# Side-chain replacements in a minibinder for a thioredoxin family protein

The target is a thioredoxin family protein from the Bacteroidota/Chlorobiota group.

Target sequence: MKTIKLSAAVLIFLTAFTTARSQNSVGFDAGLKEAKSSGKMVLLDVYSDSDNWSKKMDAEVLSTERVKSALSGIVFIRLNIDQSGKYNYNGKSYSTSELAKLFGGTGYPSFSFMNPDGSIIKFKYNGDEVINISGFISEEDFTEMIDFFKSGNYKSTDLSTIFTN

Starting binder sequence: GLEKLKELIKELFGNQPISDEEFDELIKLVLELKKVFKKNVKKEGGIPEEYNEEEQEIIKKMKKIAAKFAGPQQLKILMEIVEMFFLE

This is the structural model for those sequences.
Amino acid sequence: MKTIKLSAAVLIFLTAFTTARSQNSVGFDAGLKEAKSSGKMVLLDVYSDSDNWSKKMDAEVLSTERVKSALSGIVFIRLNIDQSGKYNYNGKSYSTSELAKLFGGTGYPSFSFMNPDGSIIKFKYNGDEVINISGFISEEDFTEMIDFFKSGNYKSTDLSTIFTN
Amino acid sequence: GLEKLKELIKELFGNQPISDEEFDELIKLVLELKKVFKKNVKKEGGIPEEYNEEEQEIIKKMKKIAAKFAGPQQLKILMEIVEMFFLE
Repeated sequence: MKTIKLSAAVLIFLTAFTTARSQNSVGFDAGLKEAKSSGKMVLLDVYSDSDNWSKKMDAEVLSTERVKSALSGIVFIRLNIDQSGKYNYNGKSYSTSELAKLFGGTGYPSFSFMNPDGSIIKFKYNGDEVINISGFISEEDFTEMIDFFKSGNYKSTDLSTIFTN
Repeated sequence: GLEKLKELIKELFGNQPISDEEFDELIKLVLELKKVFKKNVKKEGGIPEEYNEEEQEIIKKMKKIAAKFAGPQQLKILMEIVEMFFLE
């Protein structure tokens, strides 16, 4: 009885710790699985808790009903660069920092779009072909960006042309 | 002056991972733009409504560096900081 109680407490603690770390990877892995099965495009937001522009993005843009509505039909994945984790992508396991670098890794927040099969969408931005856009994007511009990708306009048009100046 | 310009641009980028080389190149372009801008103001007898082609090309190079770390609204703030620097 004493040994069983001690073993159960240790197992519960270890299971809880293991489960918490698995939850960090499930968001990205589960989101890609959903995208593949549903045929939905993916938006990946790589952000930092310590970054003021990421905080501003959260408070003023990502929380709004307009943006939530615009994201309808898109699998929205968020990756916190300040949290450790392991993520599966294209048959390989990546740490948080490795995964962020794979999606551009230039600044925070960083936004990348993927096809339903998880392939990264390349697009024109400020005259260059890129795989991400970094920094704060207003509610209006972020909504327009979502619509830009949903409509397929990225295949023929530079993203910078749709932003308000 | 120049040190205030650098301070404001650093604050605008915050903790973004801009390299010293990228930051120095951005500052170099701002100084080049100021030089061209002042020459154009003198030539035109005042501040024009629009940047000319030479100025626009420098701004394009500035945006190519800055857009790696800064979104559209931050790029607008960058230009406001830079334009304040022109008036010094």

None of these binders has been made or tested, so all structures and binding effects are predictions.

## Around the end of helix 3

Trial 1. Does A70L leave the target bound more firmly than the starting design does?

Result: Yes, more firmly, by prediction. Binder position 70, in the loop after helix 3, only grazes target S134 and G135, whether it is alanine or leucine. Elsewhere, binder Q16 loses a hydrogen bond to target D51 and binder P17 leaves target T106, so the contacts do not explain the gain. This variant becomes the parent sequence, the best so far and the basis for further replacements.

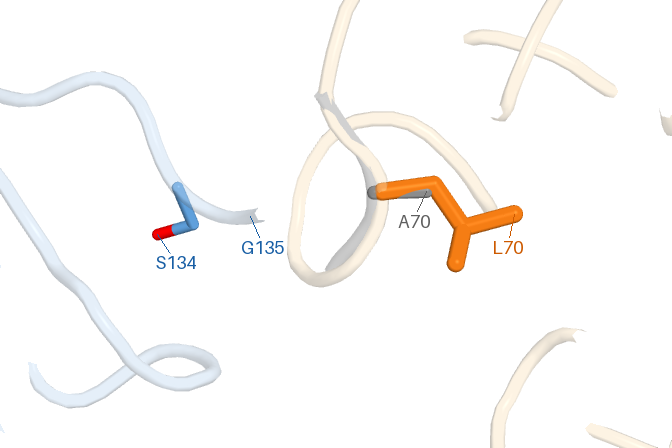
A70L beside target S134 and G135, with the old side chain gray, the new one orange and target residues blue. In every panel, a dashed line is a polar contact in that particular model; the discussion ignores those that don't recur across predictions.

Trial 2. Briefly: F69Y/K76N and binding?

Result: Essentially no predicted effect. In binder helix 3, F69 rests against target G107, while tyrosine rests against T106. In helix 4, K76 lies on target N165, whereas the shorter asparagine only skims T164 and N165. The replacements may each be harmless, or they may cancel. The parent sequence stays.

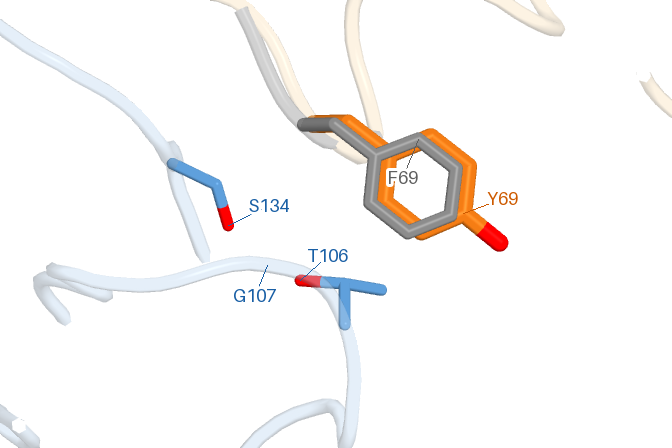
F69Y with target T106, G107 and S134.

## The first loop and the flanks of the helix 3–4 turn

Trial 3. Verdict on Q16K/K68R?

Result: Detrimental, as modelled. Q16, in the binder's first loop, fits against target W53 and G107 and hydrogen-bonds to the Y108 backbone; lysine keeps only the bond. Binder K68, in helix 3, lies against target T106, and its backbone bonds to T106, S134 and the G107 backbone. Arginine retains just the T106 bond. Binder P17 gains contact with target T106 and binder K64 forms a salt bridge with target D128, apparently without making up the loss.

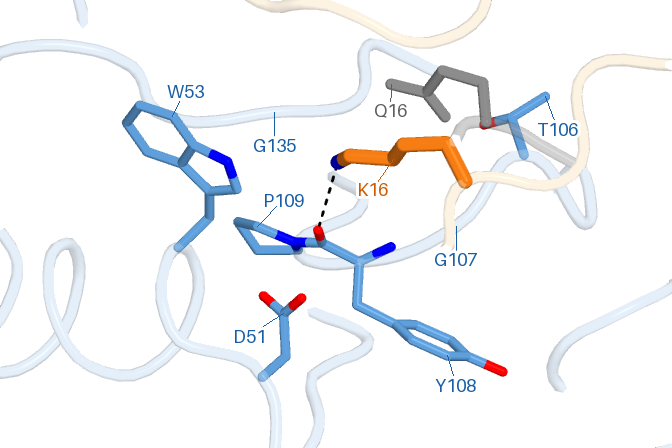
Q16K among target D51, W53, G107 and Y108.

Trial 4. How would you characterise the effect of Q16D/L70Y on binding?

Result: Strongly unfavourable, with no reliable placement of the binder in the prediction. Aspartate is shorter than glutamine and its side chain normally cannot donate a hydrogen bond, so it may fail to engage the target Y108 backbone. Tyrosine also adds bulk near target S134 and G135, and either replacement could be responsible.

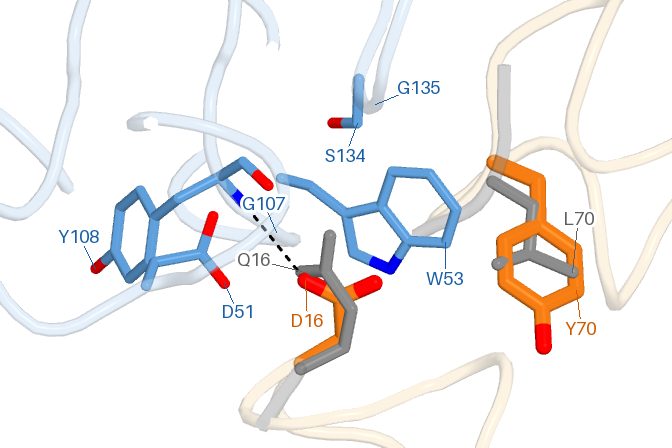
Q16D/L70Y with target W53, G107, Y108, S134 and G135.

Trial 5. Is this binder improved by F13L/L70F?

Result: It appears not; predicted binding hardly changes. Position 13, in binder helix 1, stays at the fringe of target W53, and position 70 at the fringe of target S134 and G135. Binder K68 loses its backbone bond to target T106. Such peripheral positions seem able to accept these hydrophobic exchanges, but the parent sequence is retained.

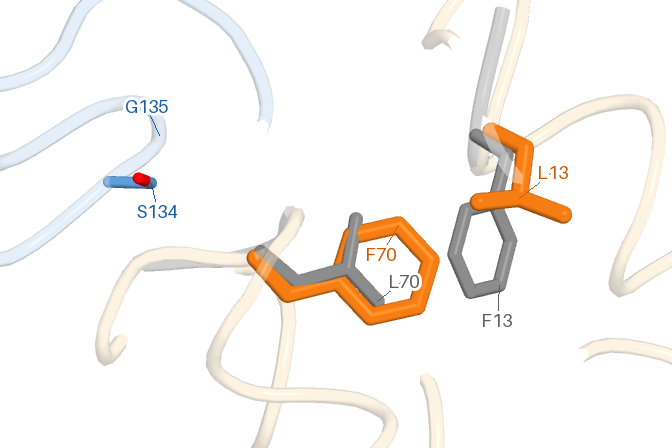
F13L/L70F, with target S134 and G135 drawn.

Trial 6. Does L12R/P72L hold the target more firmly than the parent sequence does?

Result: No, far less firmly by prediction, and the binding geometry becomes uncertain. In the parent sequence, L12 in helix 1 brushes target W53, and P72 at the start of helix 4 sits against target F163. Arginine brings charge to a hydrophobic position, while leucine gives up a rigid ring well suited to beginning a helix. Their effects cannot be separated here.

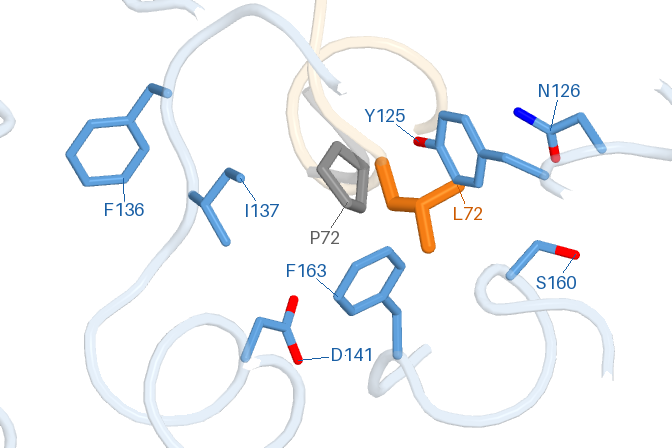
P72L, overlaid on the earlier design's pose, near target F136, I137 and F163.

Trial 7. In brief, what does K68E/L70N do to binding?

Result: It severely impairs predicted binding, and no dependable complex emerges. Glutamate reverses the charge of the binder residue that meets target T106, G107 and S134. Asparagine makes the nearby loop position polar. Either might unsettle the end of helix 3.

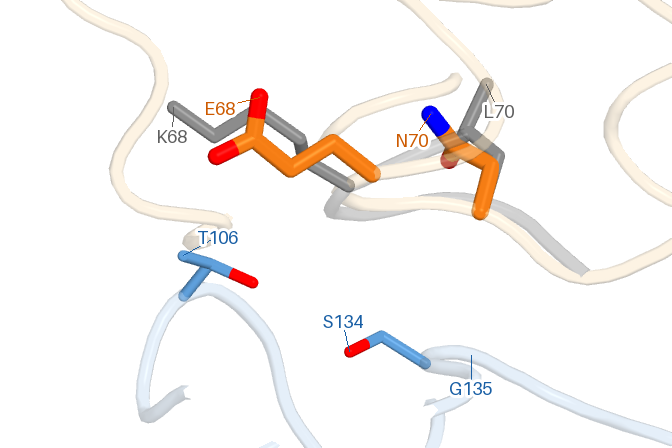
K68E/L70N near target T106, S134 and G135.

Trial 8. What is the verdict on K68T?

Result: Detrimental in the prediction. Threonine still touches target T106 and keeps the backbone bond to S134, but the bonds to T106 and G107 disappear. Those involve the binder's main chain, so the side chain probably acts indirectly: threonine branches close to the backbone and suits helices less well than lysine.

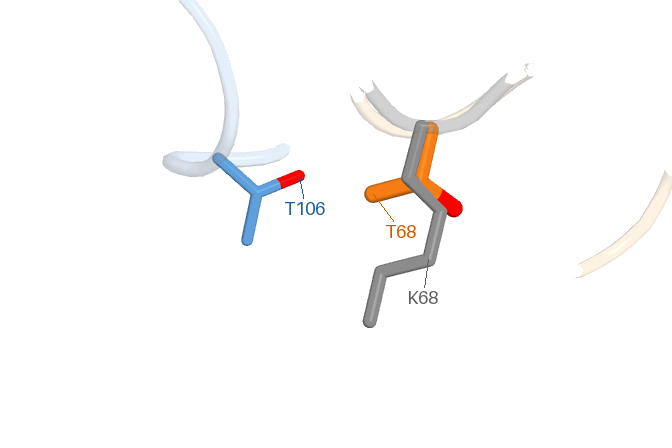
K68T beside target T106.

Trial 9. Characterise the effect of P72E on binding.

Result: Strongly unfavourable, as computed, and the binder cannot be positioned with confidence. This replacement alone removes the proline that lies against target F163. A flexible, charged glutamate is plausibly a poor partner for that aromatic ring. Losing proline could also account for trial 6, though L12R may have contributed there.

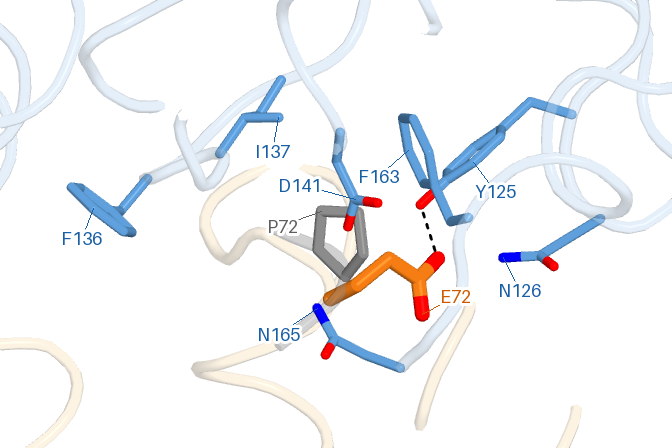
P72E near target I137, D141 and F163.

Trial 10. Is the binder improved by Q16F/Q73F?

Result: It appears not; predicted binding is far worse. F16 lies against target G107 and Y108 but cannot supply glutamine's hydrogen bond. In helix 4, Q73 only skims target F136, S138 and D141, whereas F73 presses on W53, K56 and F136.

The binder shifts, bringing its Q74, E83 and M84 against target G135, I4 and L6, respectively. Meanwhile, binder P17 leaves target G107, and binder K68 loses its packing on target T106 and its bond to G107. The new contacts seem a poor trade for the old seating.

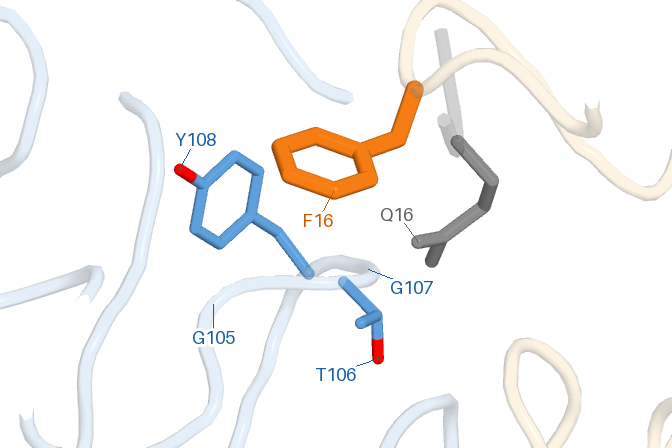
Q16F near target T106, G107 and Y108, with the old binder overlaid on the new pose.

## Helix 3 and the loops beside it

Trial 11. Does K68I give a firmer hold on the target than the parent sequence?

Result: No, the modelled hold is weaker. Isoleucine keeps the packing on target T106 and the backbone bonds to T106 and S134, but loses the bond to G107. Binder P17 also leaves G107, while binder Q73 gains contact with target S138. Arginine and threonine at position 68 lacked the same G107 bond, suggesting that lysine best lets the backbone settle here.

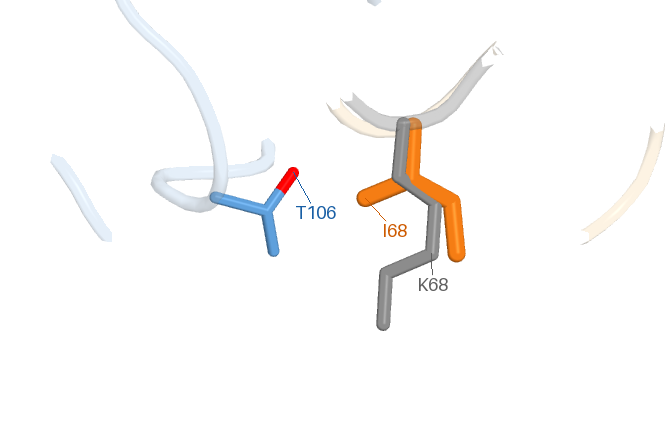
K68I beside target T106.

Trial 12. Briefly: A67L/F69Y and binding?

Result: The pair improves predicted binding. In binder helix 3, A67 scarcely reaches target Y125, N126 and S134, while the longer leucine settles against Y125 and N126. Y69 covers target T106 as well as G107. Binder P17 also gains contact with target Y108, binder K64 forms a salt bridge with target D128, and binder Q73 bonds to the target S138 backbone.

Filling the space at 67 is a plausible cause, but neither replacement is tried alone. Both enter the parent sequence.

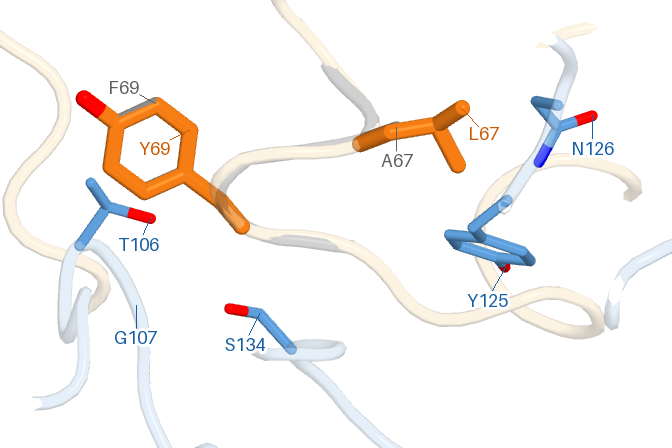
A67L/F69Y with target T106, G107, Y125 and N126, the old binder overlaid on the new pose.

Trial 13. Verdict on Q16L/E80F?

Result: Detrimental, by prediction. Leucine still touches target G107 but loses glutamine's packing and hydrogen bond with Y108. Position 80, in binder helix 4, has no lasting target contact with either side chain. The binder moves: its K76 gains a bond to the target T164 backbone, its P17 leaves target Y108, and its K64 loses the salt bridge. The missing polar group at 16 is the likelier cause.

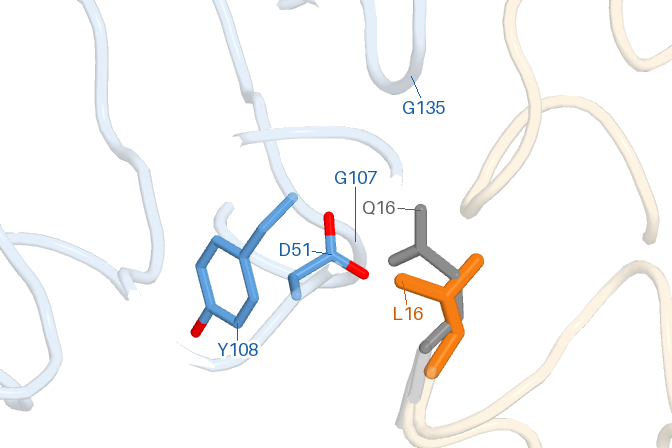
Q16L with target D51, G107, Y108 and G135.

Trial 14. How does K63E/K68I affect binding?

Result: Very unfavourably, in the model. In binder helix 3, K63 merely grazes target N126, whereas glutamate hydrogen-bonds to it and forms a salt bridge with target K2. Binder I68 keeps the backbone bond to target S134 but loses those to T106 and G107. K68I was already harmful alone, on an earlier parent sequence, and the new polar contacts do not rescue it.

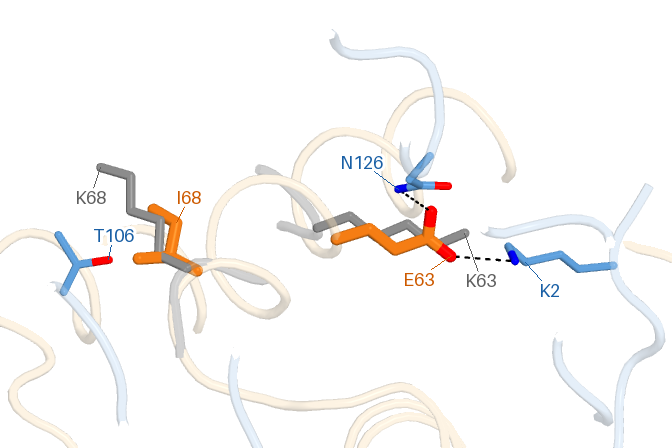
K63E/K68I with target K2, T106 and N126.

Trial 15. Is this binder improved by L67Y/Q74N?

Result: It appears so; predicted binding strengthens. Binder Y67 keeps leucine's contacts with target Y125 and N126, extends to D128 and V130, and hydrogen-bonds to D128. In helix 4, the shorter N74 stays on target W53 but gives up glutamine's packing and hydrogen bond with F136. As the binder shifts, its K64 loses the salt bridge and its Q73 loses bonds to target S138 and D141.

Tyrosine's broad ring and hydroxyl may outweigh these losses, although its contribution is not isolated. Both replacements join the parent sequence.

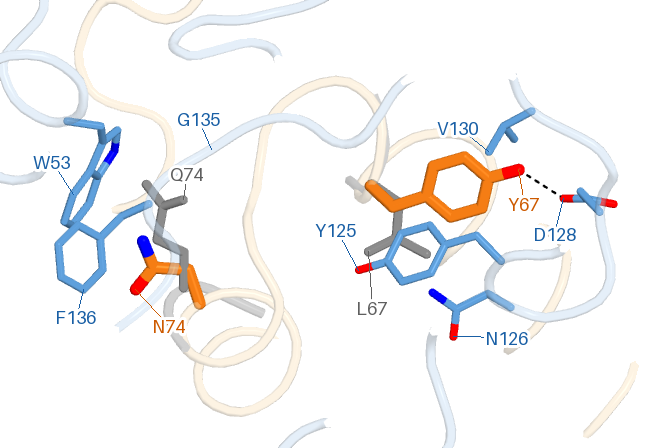
L67Y/Q74N with target W53, Y125, N126, D128, V130 and F136.

Trial 16. Does Y67W/G71L bind the target more firmly than the parent sequence does?

Result: No, predicted binding is much weaker, with no trustworthy arrangement of the complex. Tryptophan is bulkier and lacks the hydroxyl suited to target D128. Binder G71, in the turn before helix 4, makes a backbone-to-backbone bond with target S134, a close approach that may leave no room for leucine. Either replacement could explain the loss.

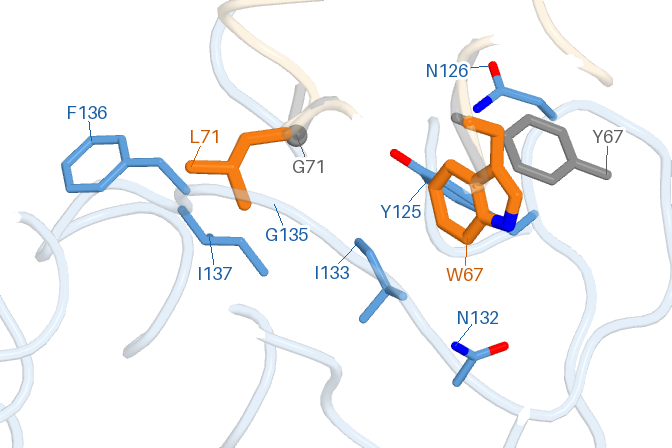
Y67W/G71L, overlaid on the earlier design's pose, near target Y125, N126, I133 and G135.

## The contacts around target G107

Trial 17. In short, what does Q16L alone do to binding?

Result: It greatly impairs predicted binding. Leucine stays against target W53 but loses contact with G107 and the bond to the Y108 backbone. Binder L12 also loses its backbone bond to target W53, and binder P17 leaves target G107 and Y108. Only a bond from binder Q73 to target D141 is gained.

Glutamine appears to seat this whole loop. Lysine kept the Y108 bond in trial 3 but lost the packing, so fit and hydrogen bonding probably both matter.

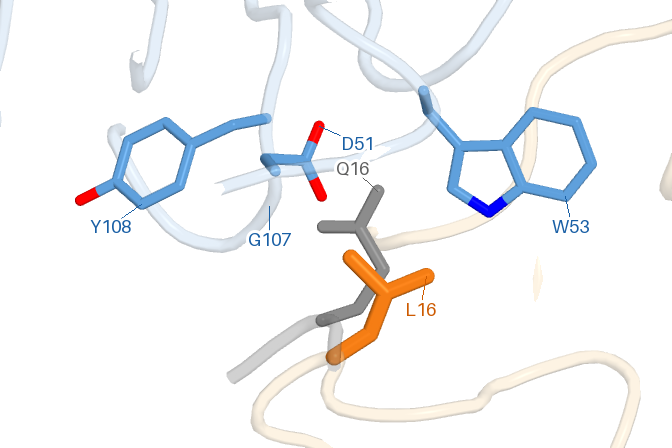
Q16L among target D51, W53, G107 and Y108.

Trial 18. What is the verdict on K68S/L70Y?

Result: Highly detrimental, as computed, leaving the binder's position unresolved. Serine removes most of the side chain that lies along target T106, and tyrosine enlarges the loop residue beside target S134 and G135. The result fits the sensitivity of binder position 68, but L70Y also features in the large loss of trial 4, so the cause remains open.

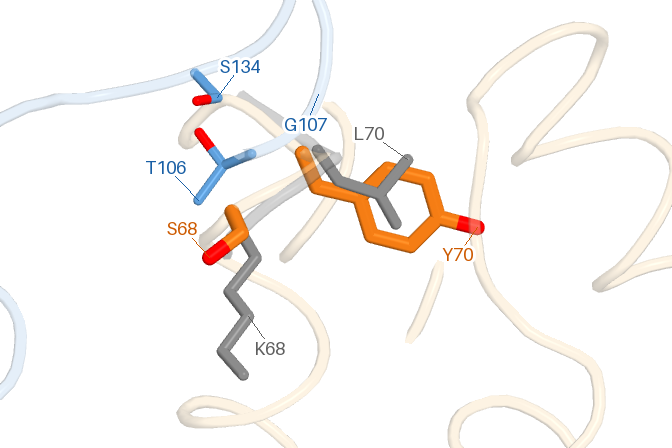
K68S/L70Y, overlaid on the earlier design's pose, near target T106, G107 and S134.

## What the predictions favor at this interface

The best design comes from trial 15 and carries A67Y/F69Y/A70L/Q74N relative to the start. Its predicted binding is far better than the starting design's, and its interface is modelled with confidence.

Final binder sequence: GLEKLKELIKELFGNQPISDEEFDELIKLVLELKKVFKKNVKKEGGIPEEYNEEEQEIIKKMKKIAYKYLGPQNLKILMEIVEMFFLE

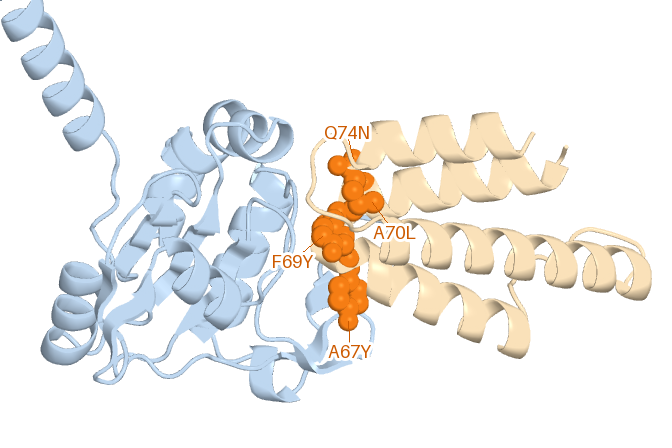
The whole final complex, with the target pale blue, the binder pale orange and side chains that differ from the start as orange spheres.

The predictions favor a binder that sits closely against the target's T106–Y108 loop. Binder Q16 supplies a snug fit and a hydrogen bond to the Y108 backbone, with P17 packing alongside. Binder K68 holds its main chain against target T106, G107 and S134, and Y69 covers T106 and G107. Every variant that replaces Q16 or K68 fares worse.

At binder position 67, the predictions favor tyrosine, whose ring spans target Y125 to V130 and whose hydroxyl can bond to D128. In the following turn they favor leucine at 70, where phenylalanine also seems tolerated, glycine at 71 against target S134, and proline at 72 against target F163. Binder L12 and N74 meet target W53. The support for Y67, Y69, G71 and N74 comes only from paired replacements.

The clearest things to avoid are leucine at binder position 16, branched threonine or isoleucine at 68, and glutamate at 72. Extra salt bridges or aromatic contacts are not expected to help when they come at the cost of the close fit around target G107.